A tryptophan on a β-strand, with acidic side chains nearby, sits at the heart of this site on a DUF6984 family protein from Burkholderiaceae.

The target: MKFKLQGICMINDKWAVRDNEIELIRALLNHAFPGDDAFSIQVDQMEMMLSFNHDDTILKIGFGSSYQQFRNQVIRPKLSGSIEASGIDSDGGVVNVILWITDGEIKELEFLRPDSKPVQRQPRAGDLTDFQRAI

The starting design, a helical minibinder: MREEIYRILREAIENFGFEEVVEILRKILEKYPDFTMEDFKEIVEKFEKEDFDTRIIRQALREVFRQ

In silico complex, binder last:
């Protein structure tokens, strides 16, 4: 449940970016944009995930303090949308893994079960199939 | 970016499922063909700040803009 105070959406949780999250984002980017240096820089600069929802399935990507020196090299106007793949939850159910991109910057990692059941576990990058893009 | 689109989508997220929201998004694009994924995402982020559940509209956006 989100804590809300007069139109301010409070962070539900935050954590140092996990190895599994890095691997998922790399797998998505390498499939959609193989060999892209600007996305490689961004992956290297990820430091935090910030969750604004109760079940931690929409995670905003937080960059380190030195990221700003790279930002002009990675911005690509109008390269905006999503890339995604299908993964597997601990109960064998399908979990879609979605990376949202705005102007060439990675913004959010999202997990979604098409069957509307709760996500129990982030999928592993090795299980990703059915790569698709809306970018 | 128009107030009309915000009002249409605000009603949609409370009242309709995925297939209907896809249809609504496509009708918006017929009327406003220059409205982009980024423009829609700004509206979605406003709904999230207002504590609306945006999962259906996020899914519909991916469907409408799929390559």
């Amino acid at each position: 449940m989100k804590f809300k105070l007069q139109g301010i959406c409070m962070i539900n949780d935050k954590w140092a970016v996990r190895d599994n999250e890095i691997e998922l984002i790399r797998a998505l980017l390498n499939h959609a944009f193989p060999g892209d240096d600007a996305f490689s820089i961004q992956v290297d600069q990820m430091e935090m995930m910030l969750s604004f929802n109760h079940d931690d399935t929409i995670l905003k990507i937080g960059f380190g303090s030195s990221y700003q020196q790279f930002r002009n090299q990675v911005i690509r106007p109008k390269l905006s949308g999503s890339i995604e793949a299908s993964g597997i939850d601990s109960d064998g159910g399908v979990v879609n893994v979605i990376l949202w991109i705005t102007d060439g910057e990675i913004k959010e990692l999202e997990f979604l079960r098409p069957d509307s059941k709760p996500v129990q576990r982030q999928p592993r990058a090795g299980d990703l199939t059915d790569f698709q893009r809306a970018i | 970016m128009r107030e009309e689109i915000y009002r249409i989508l605000r009603e949609a997220i409370e009242n309709f499922g995925f297939e209907e929201v896809v249809e609504i998004l496509r009708k918006i694009l017929e009327k406003y063909p220059d409205f982009t994924m980024e423009d829609f995402k700004e509206i979605v982020e406003k709904f999230e700040k207002e504590d609306f559940d945006t999962r259906i509209i996020r899914q519909a956006l991916r469907e409408v803009f799929r390559q």

Every structure and binding effect here is computed, and none is measured. Each round edits the best design so far, the incumbent, and is judged against it. Edits carry forward only when they yield a new incumbent.

Round 1 tries R58L. The binder's Arg58, on helix 4, lies against target Ile58 and Trp100 and forms salt bridges with Glu108 and Glu110. The edit weakens predicted binding, leaving no reliable pose. Leucine offers nonpolar surface, but the acidic pair probably needs a positive partner.

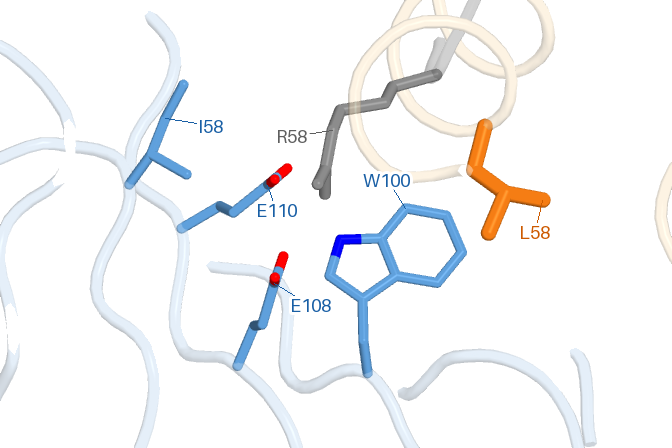
R58L, with the old side chain gray, the new one orange, and target Ile58, Trp100, Glu108 and Glu110 blue. The close-ups each come from a single predicted structure, whose polar contacts are dashed; the text follows the consensus of the predictions, so the two can differ.

Round 2 replaces the same salt-bridging arginine through R58N. In silico, this looks like a downgrade, with uncertain placement. Asparagine is polar, but likely too short to reach the glutamates, and it has no charge.

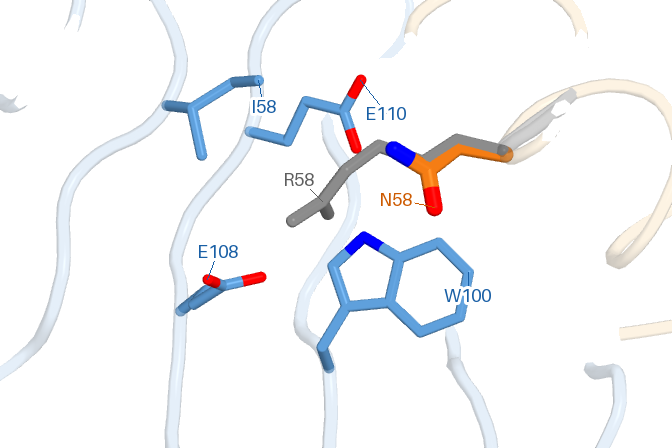
R58N overlaid on the incumbent's pose, near target Trp100, Glu108 and Glu110.

Round 3 pairs E19D on helix 2 with Q59K on helix 4, where neither original residue steadily touches the target. Predicted affinity falls, and the pose becomes uncertain. The contacts do not explain why.

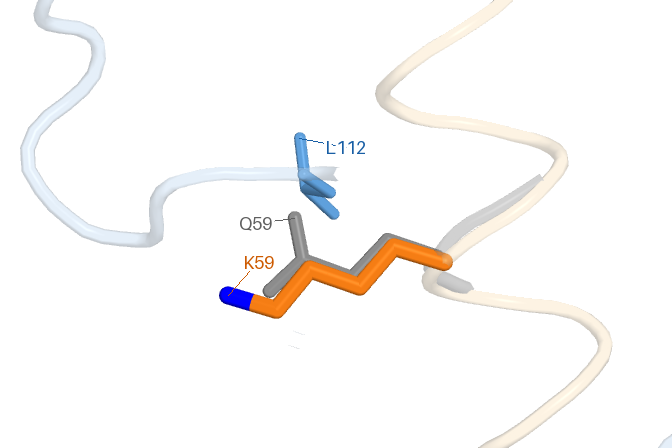
Q59K beside target Leu112.

Round 4, R58Y, puts a ring where arginine meets the target's Trp100 and glutamates. The modelled complex seems more loosely bound and has no dependable arrangement. Aromatic surface apparently cannot replace the salt bridges.

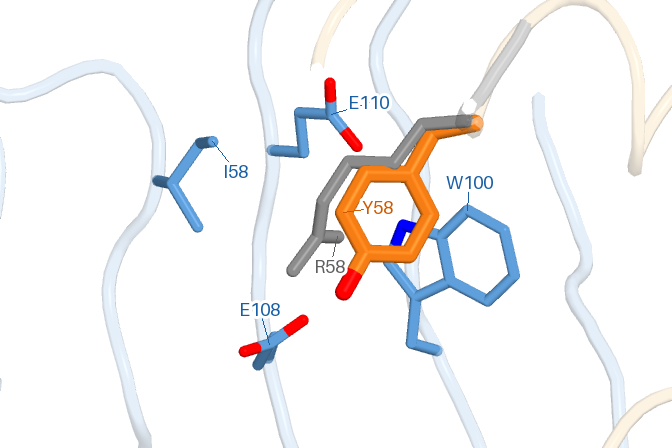
R58Y overlaid on the incumbent's pose, near target Ile58 and Trp100.

Round 5 tests R58H against those same partners. It weakens computed binding, again without a trustworthy pose. Histidine is short and mostly neutral, so this position's results all suggest a need for reach and positive charge.

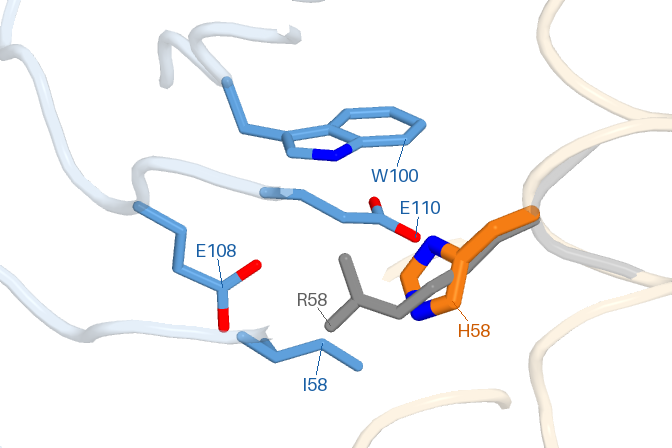
R58H overlaid on the incumbent's pose, near target Glu108 and Glu110.

Round 6 makes M37F and K41Y on helix 3. Met37 rests on target Gly81 and Trp100, while Lys41 touches target Trp100 and pairs with Glu108. The prediction is a large upgrade, and this becomes the incumbent. Phe37 covers target Ser80, Gly81 and Trp100. Tyr41 lies against target Trp100, Thr102 and Lys107 and hydrogen-bonds to Lys60 and Glu108, while binder Glu48 gains a salt bridge to that Lys60. The rings probably bury the tryptophan better, though neither edit can take the credit alone.

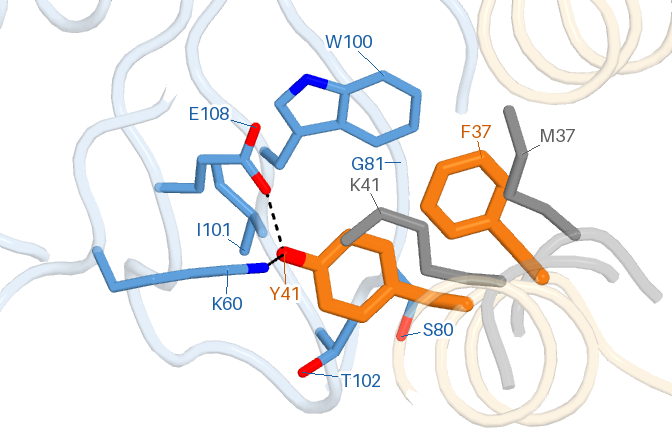
M37F and K41Y among target Lys60, Ser80, Trp100 and Glu108.

Round 7 combines E48W, D51H, R58Y and F65V. Besides Arg58's salt bridges, this involves Glu48's pairing with target Lys60, Asp51's contact with target Gly7, and Phe65's with target Ala134 and Ile135. Predicted affinity falls sharply, and no clear pose emerges. Lost charge pairing is a plausible cause.

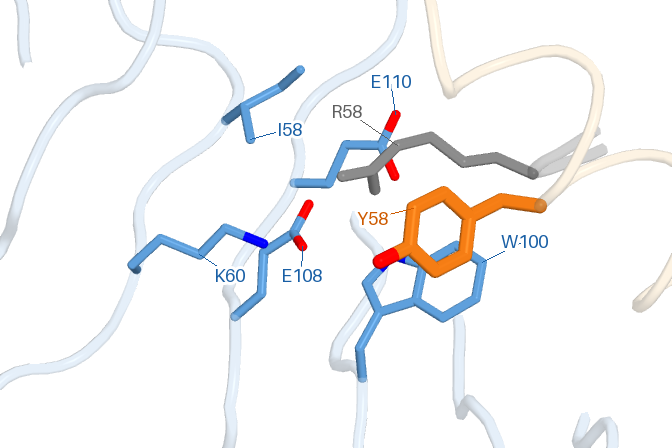
R58Y overlaid on the incumbent's pose, near target Lys60, Glu108 and Glu110.

Round 8, Y41I, changes the tyrosine that touches target Trp100 and bonds to Lys60 and Glu108. The modelled complex seems far looser, its geometry unresolved. Isoleucine has neither ring nor hydroxyl, and likely gives up both packing and hydrogen bonds.

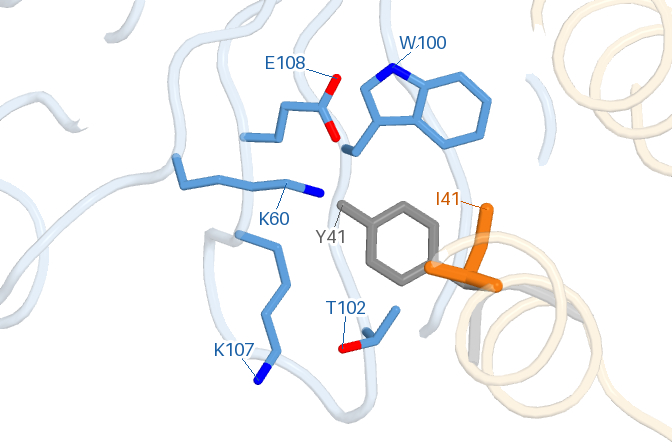
Y41I overlaid on the incumbent's pose, near target Lys60, Trp100 and Glu108.

Round 9 tries E38D on helix 3, where Glu38 touches target Thr102 close to the like-charged Asp103. The edit greatly strengthens predicted binding and joins the incumbent. Asp38 keeps those neighbours and adds hydrogen bonds to target Ser80 and the Asp103 backbone, while binder Phe37 now reaches target Thr102. Since the charge is unchanged, the shorter side chain probably just places its carboxylate better.

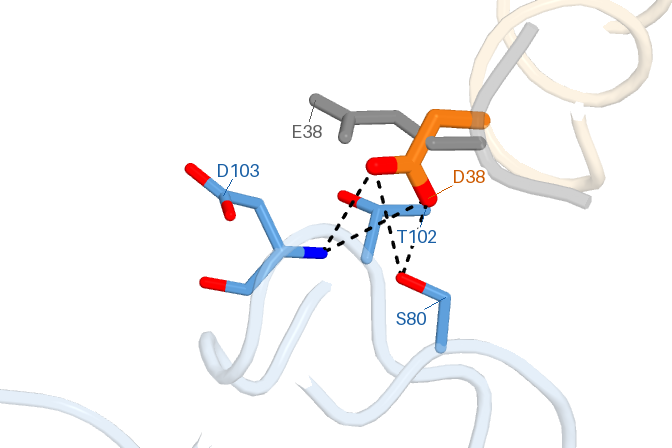
E38D beside target Ser80, Thr102 and Asp103.

Round 10 brings D38S, Y41F, D51W and R58Y. Asp51 only grazes target Lys4, while the others make the polar links around target Trp100. In silico, this is a large downgrade with no credible pose. Losing the carboxylate, hydroxyl and positive charge together likely dismantles that network.

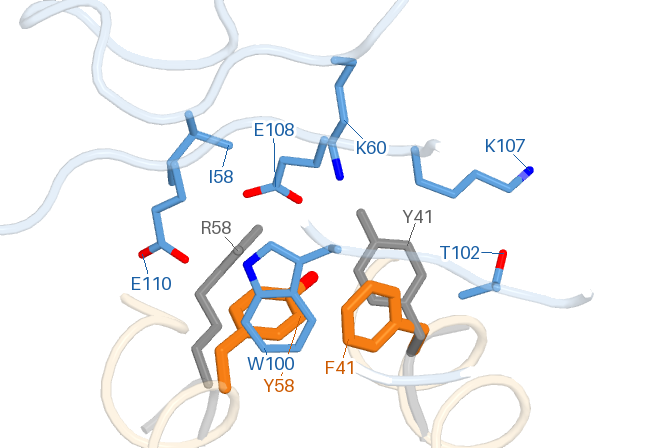
Y41F and R58Y overlaid on the incumbent's pose, near target Trp100 and Glu108.

Round 11 makes D38E, Y41I, K49G and E50M along helix 3. Asp38 and Tyr41 hold their hydrogen bonds, Lys49's backbone bonds to target Lys4, and Glu50 brushes that same residue. Computed affinity drops steeply, and placement is uncertain. Reversing round 9 while repeating round 8 could be explanation enough.

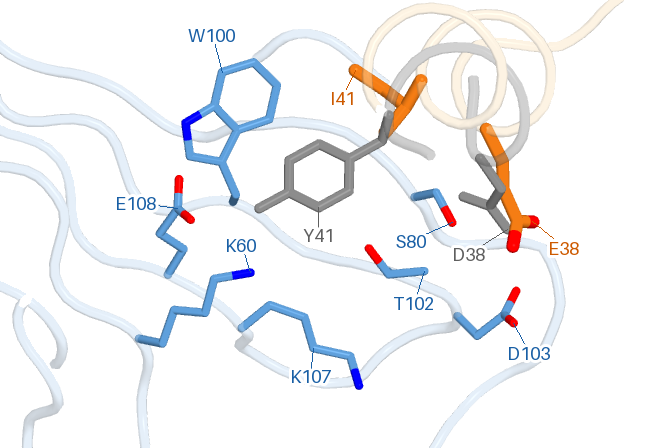
D38E and Y41I near target Ser80, Trp100, Asp103 and Glu108.

Round 12 tests F37W and L61Y. Phe37 covers target Ser80, Gly81, Trp100 and Thr102, whereas Leu61, on binder helix 4, has no lasting contact. The predicted complex seems much more loosely bound. Trp37 adds hydrogen bonds to target Thr102 and the Ile101 backbone, and Tyr61 reaches target Gly81 and Trp100. However, Tyr41 leaves target Trp100, and Asp38 loses target Thr102 and its bond to the Asp103 backbone. The bigger rings may crowd out contacts worth more than those they add.

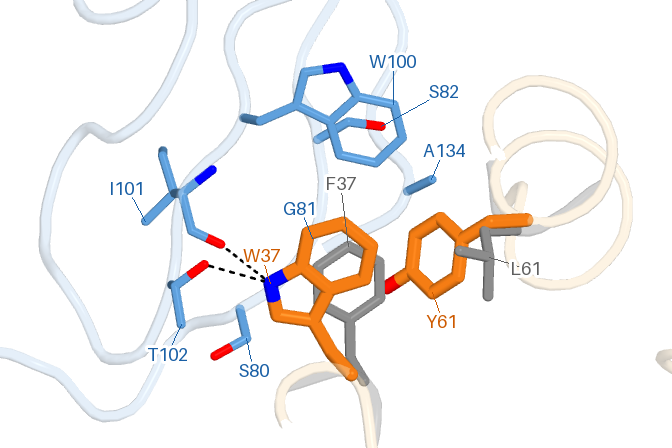
F37W and L61Y near target Gly81, Trp100, Ile101 and Thr102.

Round 13 combines E50D, D51L, R58L and R62L. Glu50 and Asp51 skim target Lys4, and Arg58 holds its glutamates. Arg62, on helix 4, lies across target Ser82, Ile98 and Trp100 and pairs with Glu84. These edits greatly weaken predicted binding and leave the pose in doubt, probably because leucines cannot answer the target's negative charges.

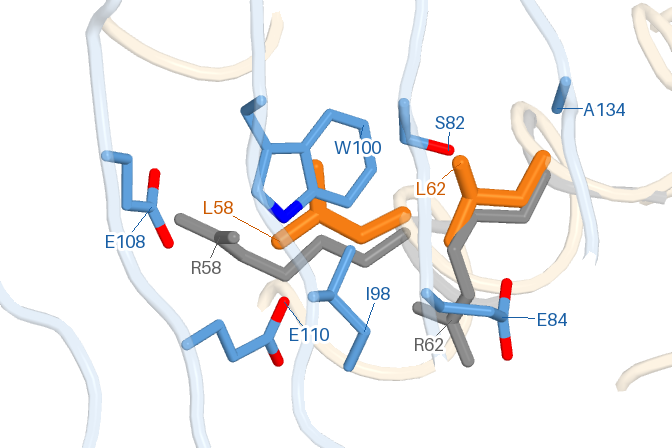
R58L and R62L overlaid on the incumbent's pose, near target Glu84, Trp100 and Glu110.

Round 14 pairs F37A with R55L. Phe37 sits against target Trp100, while Arg55 lightly meets target Leu112 and Ser116. The computed result is a large downgrade, without a reliable pose. Removing the ring is the likelier cause, though it is not tested alone.

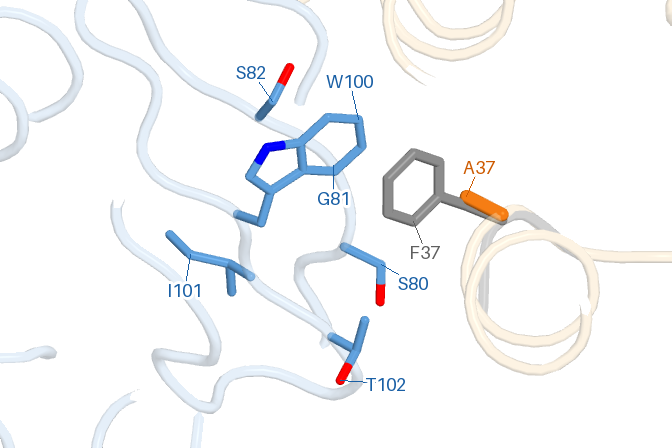
F37A overlaid on the incumbent's pose, near target Gly81 and Trp100.

Round 15 tries K49N and I56V. Lys49 bonds through its backbone to target Lys4, and binder Ile56 makes no steady contact. Predicted affinity holds about level, so the incumbent stays. Asn49 grazes a patch including target Ile8, Cys9 and Phe52, and Val56 gains no partner, suggesting that these side chains contribute little.

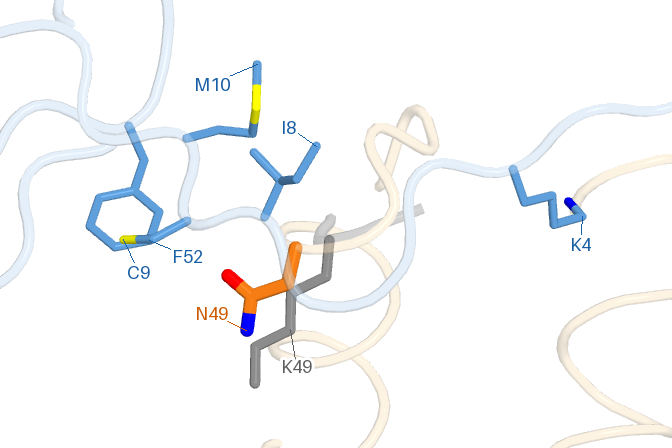
K49N near target Lys4, Ile8, Cys9 and Phe52.

Round 16 makes R7L and E14K on helix 1, with I56V and F65Y on helix 4. Only Phe65 meets the target, faintly, at Ala134 and Ile135. The modelled complex seems more tightly bound and becomes the incumbent. Tyr65 settles against target Ala134, and binder Arg66 against target Gln132. Firmer packing at this edge may help, but the other edits could contribute too.

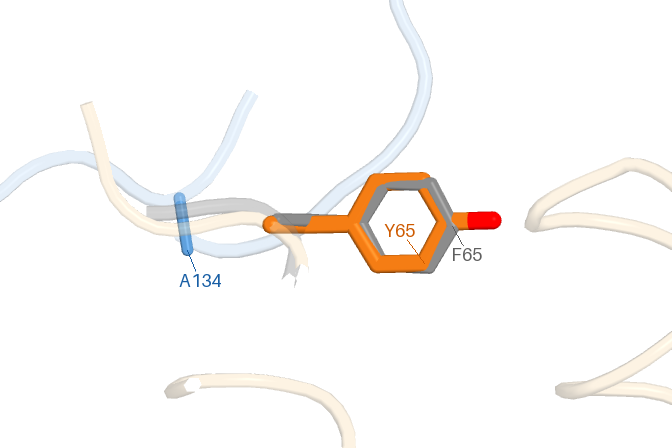
F65Y beside target Ala134.

Round 17 brings F47L, E48D, K49N and Q67N. Phe47 has no steady partner, Glu48 pairs with target Lys60, Lys49 now bonds backbone to backbone with target Cys9, and Gln67 holds target Arg133 and Ile135. The set weakens predicted binding. Asp48 loses the salt bridge, Asn49 the backbone bond, and Asn67 the packing against target Arg133, though its hydrogen bonds survive. The shorter side chains may lack the reach.

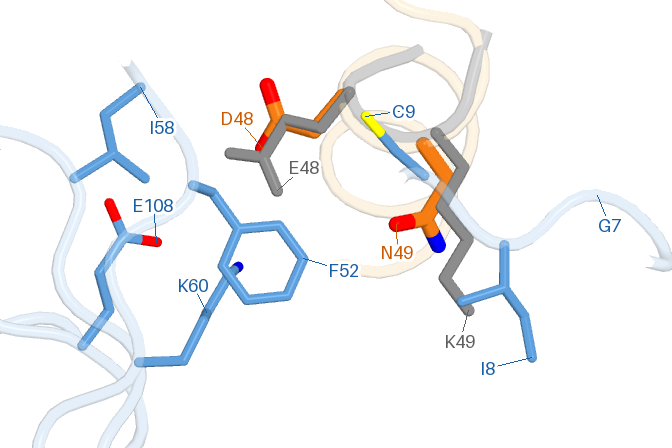
E48D and K49N near target Cys9, Lys60 and Glu108.

Round 18 tests Y41M and Y65F. Tyr41 links target Lys60 and Glu108, while Tyr65 rests on target Ala134. In silico, this looks like a large downgrade, with no convincing pose. Earlier incumbents bind in the model with Phe65, so losing Tyr41's ring and hydroxyl is probably the main cost.

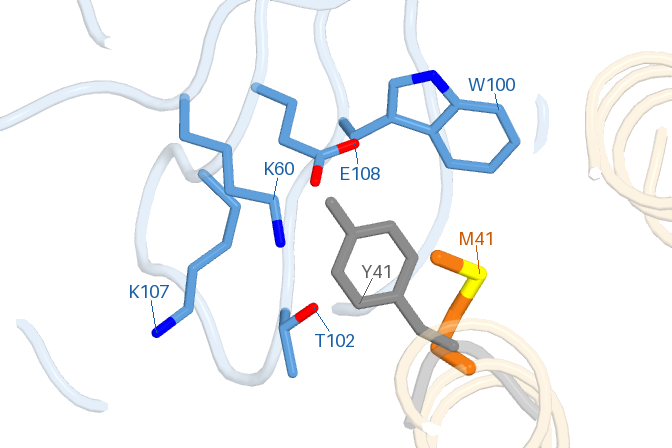
Y41M near target Lys60, Trp100 and Glu108.

The overall best is the round 16 design, carrying R7L, E14K, M37F, E38D, K41Y, I56V and F65Y. It is predicted to bind far better than the start, with a confidently modelled interface.

Its sequence: MREEIYLILREAIKNFGFEEVVEILRKILEKYPDFTFDDFYEIVEKFEKEDFDTRVIRQALREVYRQ

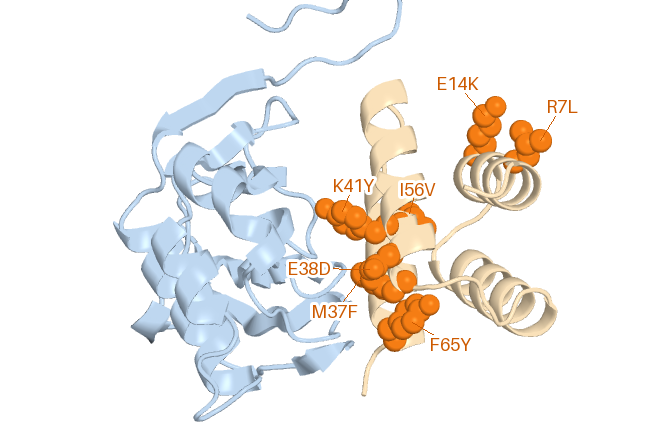
The final complex, with the target pale blue, the binder pale orange, and side chains changed from the start as orange spheres.

The predictions favor a binder that surrounds target Trp100 while satisfying its polar neighbours. On binder helix 3, that means phenylalanine at 37 for packing, a short aspartate at 38 for target Ser80 and the Asp103 backbone, and tyrosine at 41 for target Lys60 and Glu108. On helix 4, it means a long, positive arginine at 58 for target Glu108 and Glu110. Binder Glu48, Arg62 and Tyr65 also appear useful, though their evidence comes only from combined edits.

The predictions disfavor neutral replacements for binder Arg58, nonaromatic residues at 41, the longer glutamate at 38, and added bulk at 37 and 61 together. A new contact seems to help only when it leaves the network around the target's tryptophan intact.